# Designing a minibinder against a UspA domain

The target is a UspA domain-containing protein from Eggerthellaceae, possibly one domain of a longer chain. Its site combines an exposed strand edge, a neighbouring hydrophobic patch and a cluster of arginines.

Target sequence: MGIGGRRVFAALDETPAREAVARAALELAEDSGGHLLFGHIADALSREAAMTDLEALRRSAEERLEHHLADVLKAARGSRRLASFELIVEAGPAAQTVVRSLMLPFEPDLVVCGRCREARLHCRIATGVGAALLRAAPCSVLIVEGARRNGRA

Starting binder, 70 residues: MSEEEIREAFLRIKRELLDDFLDFLRDRGFTILAVEVKPDGDNVSLIIFYEKGNYEDLYEAYEEFMERNR

Predicted starting complex, target first:
Amino acid sequence: MGIGGRRVFAALDETPAREAVARAALELAEDSGGHLLFGHIADALSREAAMTDLEALRRSAEERLEHHLADVLKAARGSRRLASFELIVEAGPAAQTVVRSLMLPFEPDLVVCGRCREARLHCRIATGVGAALLRAAPCSVLIVEGARRNGRA
Amino acid sequence: MSEEEIREAFLRIKRELLDDFLDFLRDRGFTILAVEVKPDGDNVSLIIFYEKGNYEDLYEAYEEFMERNR
């Protein structure tokens, strides 16, 4: 059991791009027989955070992610091509926490994050988590364009 | 099944212009699938993965964007 595969960190958020990010990261990690970390930060600076404690915030965010990404999580957890897989959801200031608590300790050789294709959704890299990842990543960052959405369901 | 050919373009741009550039490309009709970004100080090196459905040369669009944002 060598350390030959890639180490892929996927920074997941709650935008429409999250599934495309997760699937791209899974494919790249599987192609190299590598390690995959899905990371998400429940933002401690959000309005939701002011109305509950941090563990409830973290758990609620994790439940939403499990629900929305159920198919890709099942694929990742059942994969025989991955050396390892983990989903980690933490609560904290999103930009700072994703870098310090998830990305850097994992030591990725590829970071994956998303950008929505619809301008009105304001899924820009230059704000928040994306900017922090670009400044701090020890490796290339792959930005995946999310699929267009037909109005909200 | 469409056998769209995925193309690659290799570019370098100021980090602060990345979102504006990607928006510019989308507005010009390019179908961007993914962008690999490698930090390089105040700049970033890009590998843009896009579909061949657009007849405009992506490098020409890049030069136009850079000229506008000199």

All structures and binding effects here are computed, and none is measured. The binder's first helix faces the arginines, while its second strand pairs with target V141 to E145. Residues belong to the binder unless labelled as the target's. Each design modifies the baseline, the best sequence so far.

## L22V + R26M + V35G + F49K

L22 lies against target R115, and R26 sits near that like charge while hydrogen-bonding to the target R117 backbone. V35 pairs with target I143, and F49 grazes target L142. The design is a poorer predicted binder. M26 packs against target R117, E145 and R148, but D19 loses its backbone hydrogen bond to target R115. Glycine keeps the pairing at 35, though it may destabilize the strand.

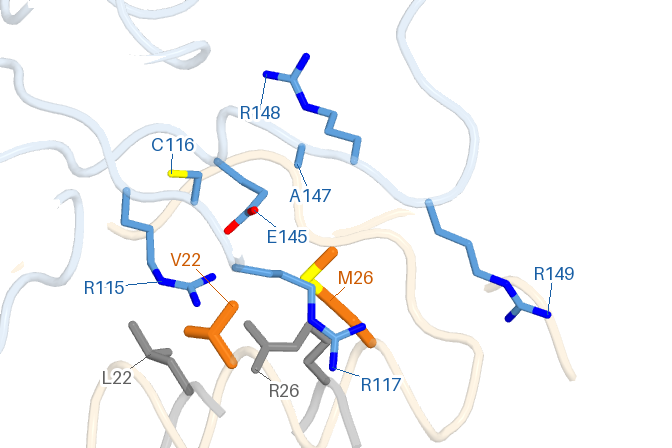
R26M and L22V near target R115, R117 and E145, with old side chains gray, new ones orange and target residues blue. Throughout, dashed lines are the polar contacts of just the one model drawn; the description keeps to bonds found in a majority of the models.

## D19N + L22M + L33W + A34G

Helix residue D19 forms salt bridges with target R115 and R124 and hydrogen-bonds to the backbone of target I125 and A126. L22 contacts target R115, while strand residues L33 and A34 respectively pair with target E145 and skim the target strand. Computed binding goes down. W33 reaches target R148, but the pose shifts and neither N19 nor M22 holds a contact, plausibly because the charge at 19 is gone.

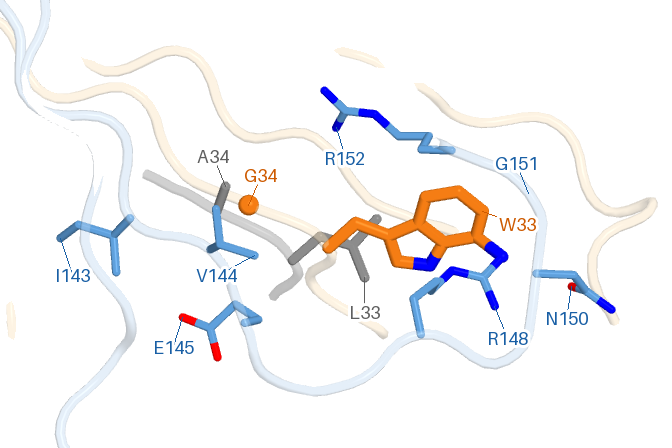
L33W and A34G beside target I143, E145 and R148.

## D19N + I32W + L33P + F49Y

D19 again gives up its charge. I32 and L33 both meet target E145, and F49 brushes target L142. The predicted effect is strongly negative, and no reliable pose emerges. Proline lacks the amide hydrogen used in strand pairing, which may compound the lost charge.

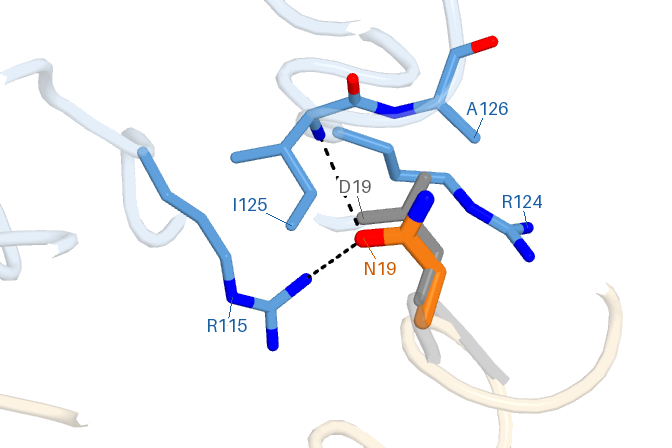
D19N with target R115, R124, I125 and A126.

## R26I + L33Q + E36R + F49Y

R26 bonds to the target R117 backbone, L33 pairs with target E145, E36 hydrogen-bonds to target S140, and F49 grazes target L142. These substitutions are predicted to weaken binding. I26 packs against target R117 and E145, and R36 against target I3 and S140, but Q33 and Y49 make no lasting contact. The lost strand pairing may contribute, though the cause is not isolated.

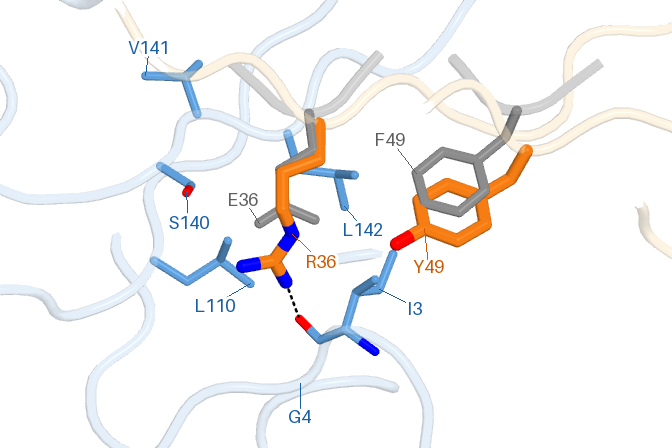
E36R and F49Y near target I3, S140 and L142.

## D20Q + D23Q + A34W + P39V

On the helix, D20 and D23 form salt bridges with target R124, and D23 also with target R115. A34 and P39 touch the target only lightly. This is a much poorer predicted binder, with no dependable pose. Neutralizing the aspartates probably removes attraction to the arginines, and tryptophan may crowd the paired strands.

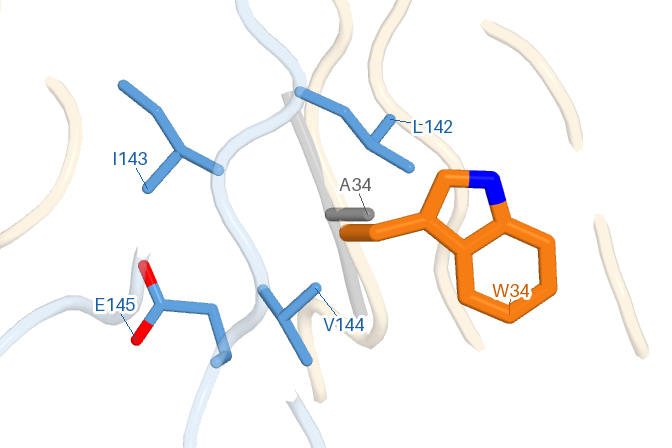
A34W beside target L142 to E145.

## D19V

This substitution alone replaces the aspartate that engages target R115, R124, I125 and A126. Computed binding falls sharply. V19 has no stable contact, and D20 loses its salt bridge to target R124. Valine offers neither charge nor side-chain hydrogen bonds, so the carboxylate appears to anchor this part of the helix.

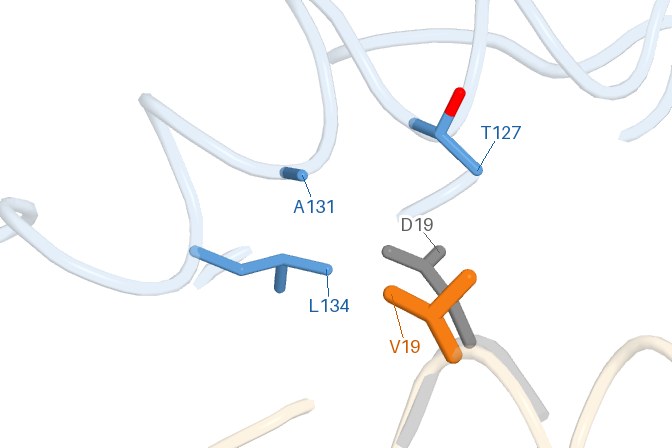
D19V near target T127, A131 and L134, with the old binder laid onto the new pose.

## E36L

E36, on the pairing strand, rests against target S140 and hydrogen-bonds to it. The predicted effect is positive, and E36L enters the baseline. Leucine packs against target I3, S140 and L142. Covering these largely nonpolar neighbours seems to be worth more than the hydrogen bond.

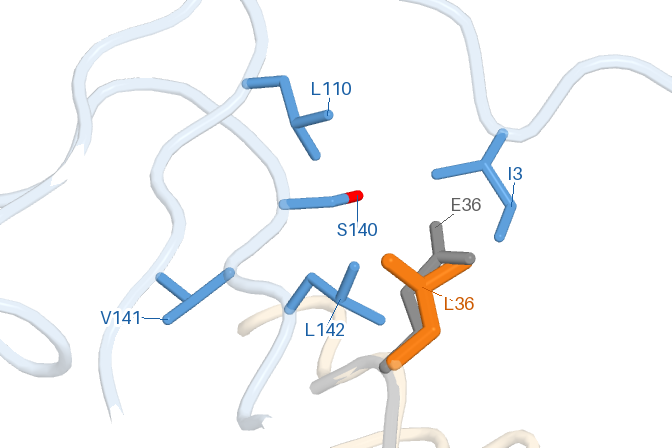
E36L among target I3, S140 and L142.

## D19E + I32L + A34V + K38R

D19 bridges to target R115 and bonds to the target I125 and A126 backbone. I32 contacts target E145, while A34 and K38 skim the target strand. The design is predicted to weaken binding greatly. V34 gains target L142 and R38 bonds to the target G2 backbone, but E19 loses the salt bridge and the bond to target I125. The longer acid may fit less well, although L36 also loses target S140.

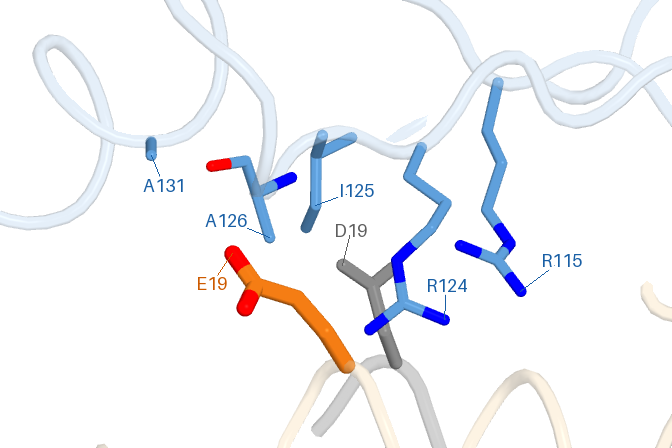
D19E with target R115, R124, I125 and A126.

## R15I + R26Q + V37A + V44A

In this baseline, R15 grazes target R135 and R26 lies near target R115, both like-charge pairings. V37 packs against target L134 and I143, and V44 makes no contact. The result is a better predicted binder, and all four substitutions carry forward. I15 packs against target L134 and R135, while Q26 hydrogen-bonds to target R115 and E145. A37 keeps only its backbone pairing, and P39 now meets target L134. Relief of charge repulsion is a likely contributor.

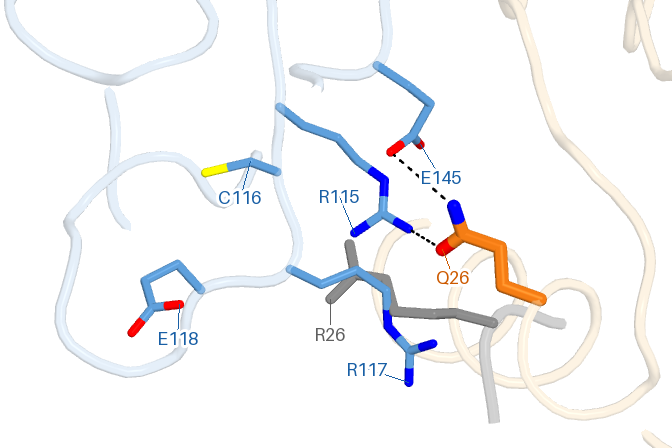
R26Q near target R115, R117 and E145.

## L33K + V35I + L36T + A37I

Along the strand, L33 brushes target E145, V35 and A37 pair with target I143 and V141, and L36 covers target S140 and L142. Computed binding drops steeply. I37 reaches target L134 and I143, but the pose shifts, T36 makes only glancing contact, and I15 and P39 lose target L134. Extra bulk at 37 may displace these neighbours while threonine covers less surface.

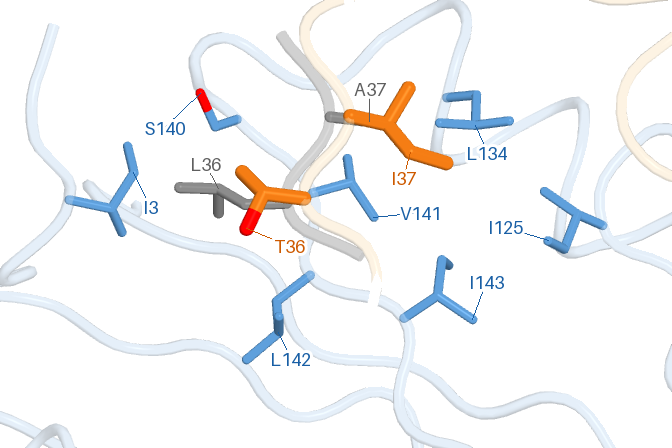
A37I and L36T facing target L134, S140, L142 and I143.

## M1Y + L33A + A37L + K38I

M1 has no lasting contact, L33 and K38 graze the target strand, and A37 pairs with target V141. The predicted effect is negative. L37 packs against target L134, but P39 loses that contact, I15 loses target R135 and I32 loses target E145. Again, a large residue at 37 seems to compete with its neighbours.

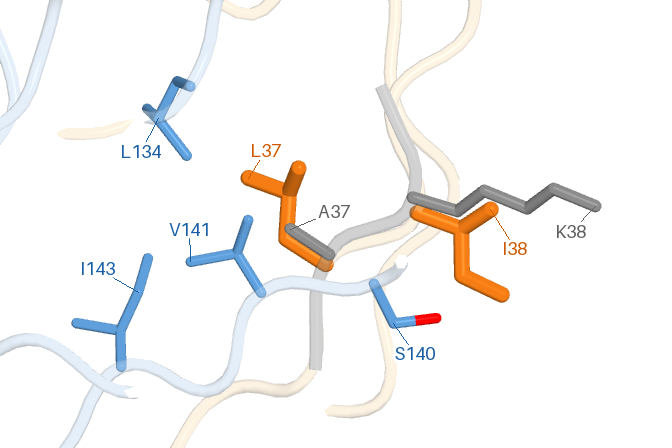
A37L and K38I near target L134, S140 and V141.

## D20E + L22N + D27A + A37D

D20 and D27 form salt bridges with target R124 and R117, L22 contacts target R115, and A37 pairs with target V141. The design is a far poorer predicted binder, and its pose cannot be placed with confidence. Aspartate at 37 would put a charge beside hydrophobic target L134 and I143, one plausible cause among several.

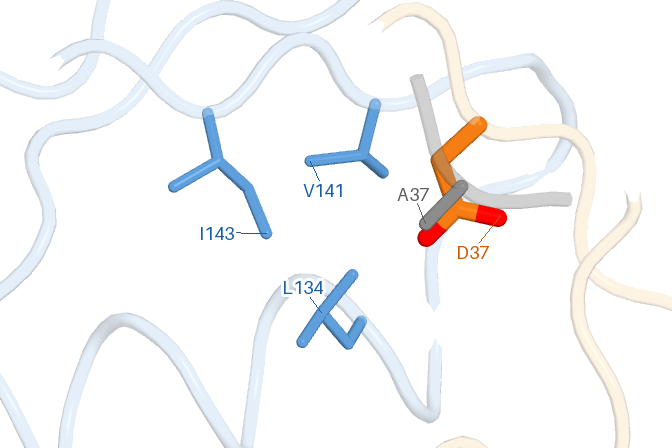
A37D facing target L134, V141 and I143.

## Y50F

Y50, on the third strand, has no steady contact with the target. Computed binding is essentially unchanged, and the baseline keeps tyrosine. F50 makes no contact either, so the hydroxyl appears irrelevant to the interface.

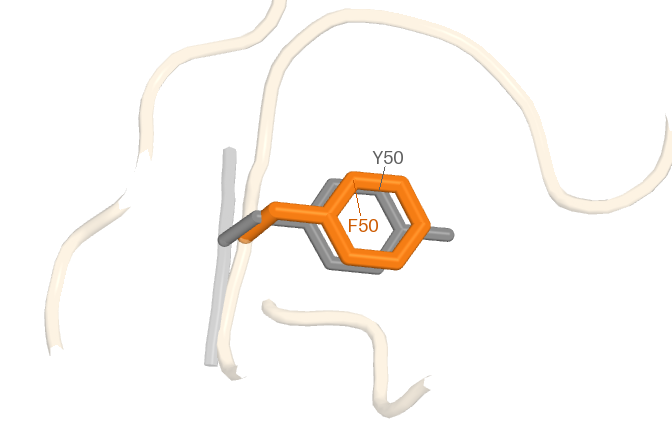
Y50F, with no target residue close enough to draw.

## D19E + D27W + A34F + L36I

D19 and D27 bridge to target R115 and R117, while A34 brushes target L142 and L36 packs against it. The predicted effect is about neutral, so the baseline stands. E19 keeps the salt bridge but loses the backbone bonds, W27 makes no contact, and I36 scarcely reaches the target. F34 now packs against target L142 and may compensate. Glutamate at 19 can thus be tolerated in some combinations.

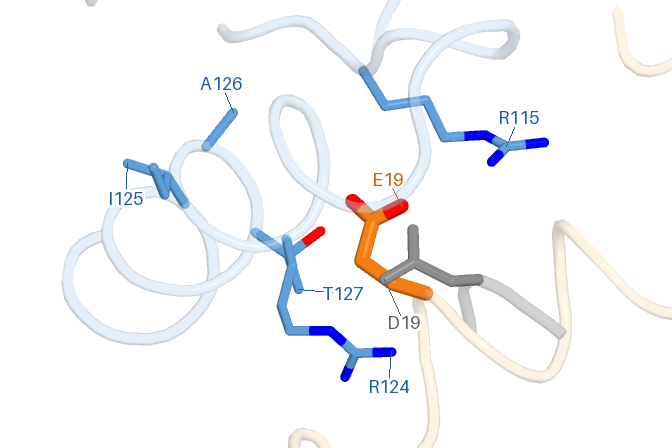
D19E near target R115, I125, A126 and T127.

## L33Q + P39A + E51R + L58M

L33 grazes target V144 and E145, P39 rests on target L134, and E51 and L58 lack target contacts. These substitutions are predicted to strengthen binding and join the baseline. Of the new residues, only A39 holds a contact, again with target L134. Nearby, A37 gains target L134, K38 packs against target C139, and G41 hydrogen-bonds to target R135. Removing proline may let the strand's end settle closer, but no variant tests this alone.

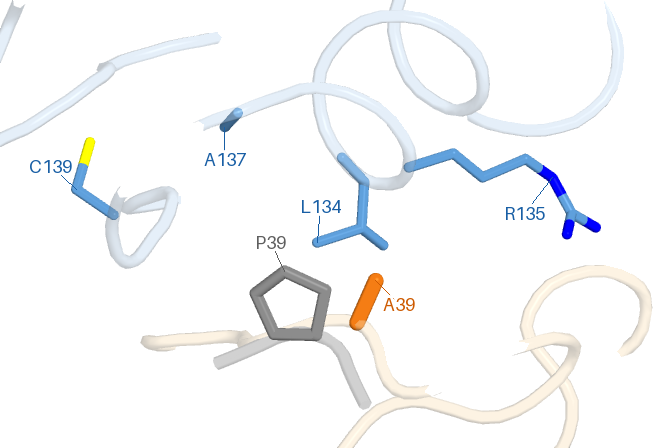
P39A near target L134, R135 and C139.

## L36M

L36 packs against target S140 and L142. Computed binding stays about level, and leucine is retained. Methionine keeps those contacts and also reaches target L110, suggesting that either nonpolar side chain covers the patch adequately.

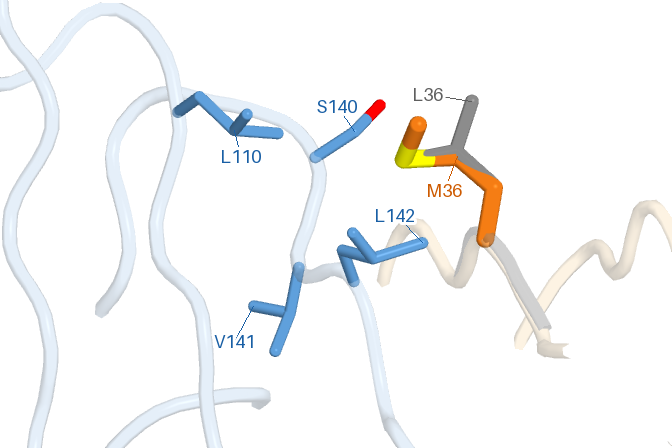
L36M beside target L110, S140 and L142.

## The final design

The best design carries R15I + R26Q + L33Q + E36L + V37A + P39A + V44A + E51R + L58M. It is a much better predicted binder than the start, with a confidently modelled interface.

Final sequence: MSEEEIREAFLRIKIELLDDFLDFLQDRGFTIQAVLAKADGDNASLIIFYRKGNYEDMYEAYEEFMERNR

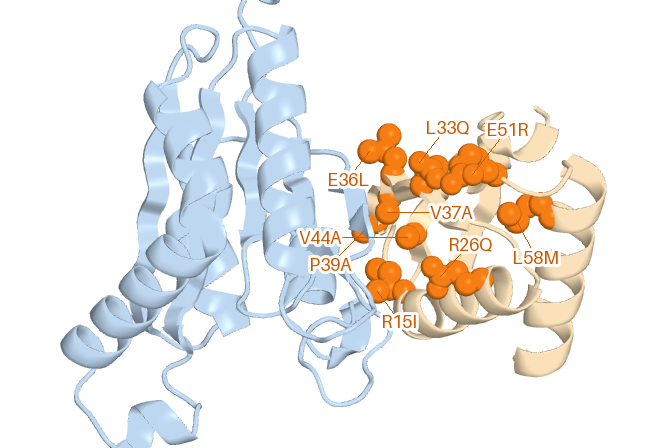
The final complex, with the target pale blue, the binder pale orange and substituted side chains as orange spheres.

## What this target wants from a binder

The predictions favor an acidic helix face. D19 engages target R115 and the backbone of target I125 and A126, while D20, D23 and D27 form salt bridges across the arginine cluster, and D42 reaches target R135. They also favor backbone pairing through positions 35 and 37, with leucine or methionine at 36 over target S140 and L142. Only positions 19 and 36 have single-substitution evidence at the interface.

Combined substitutions suggest a hydrophobic residue at 15, a neutral polar one at 26, and small side chains at 37 and 39 around target L134. The predictions argue against removing the charge at 19 and, less directly, against positive charges facing the target's arginines, glycine or proline in the middle of the paired segment, and bulk or charge at 37.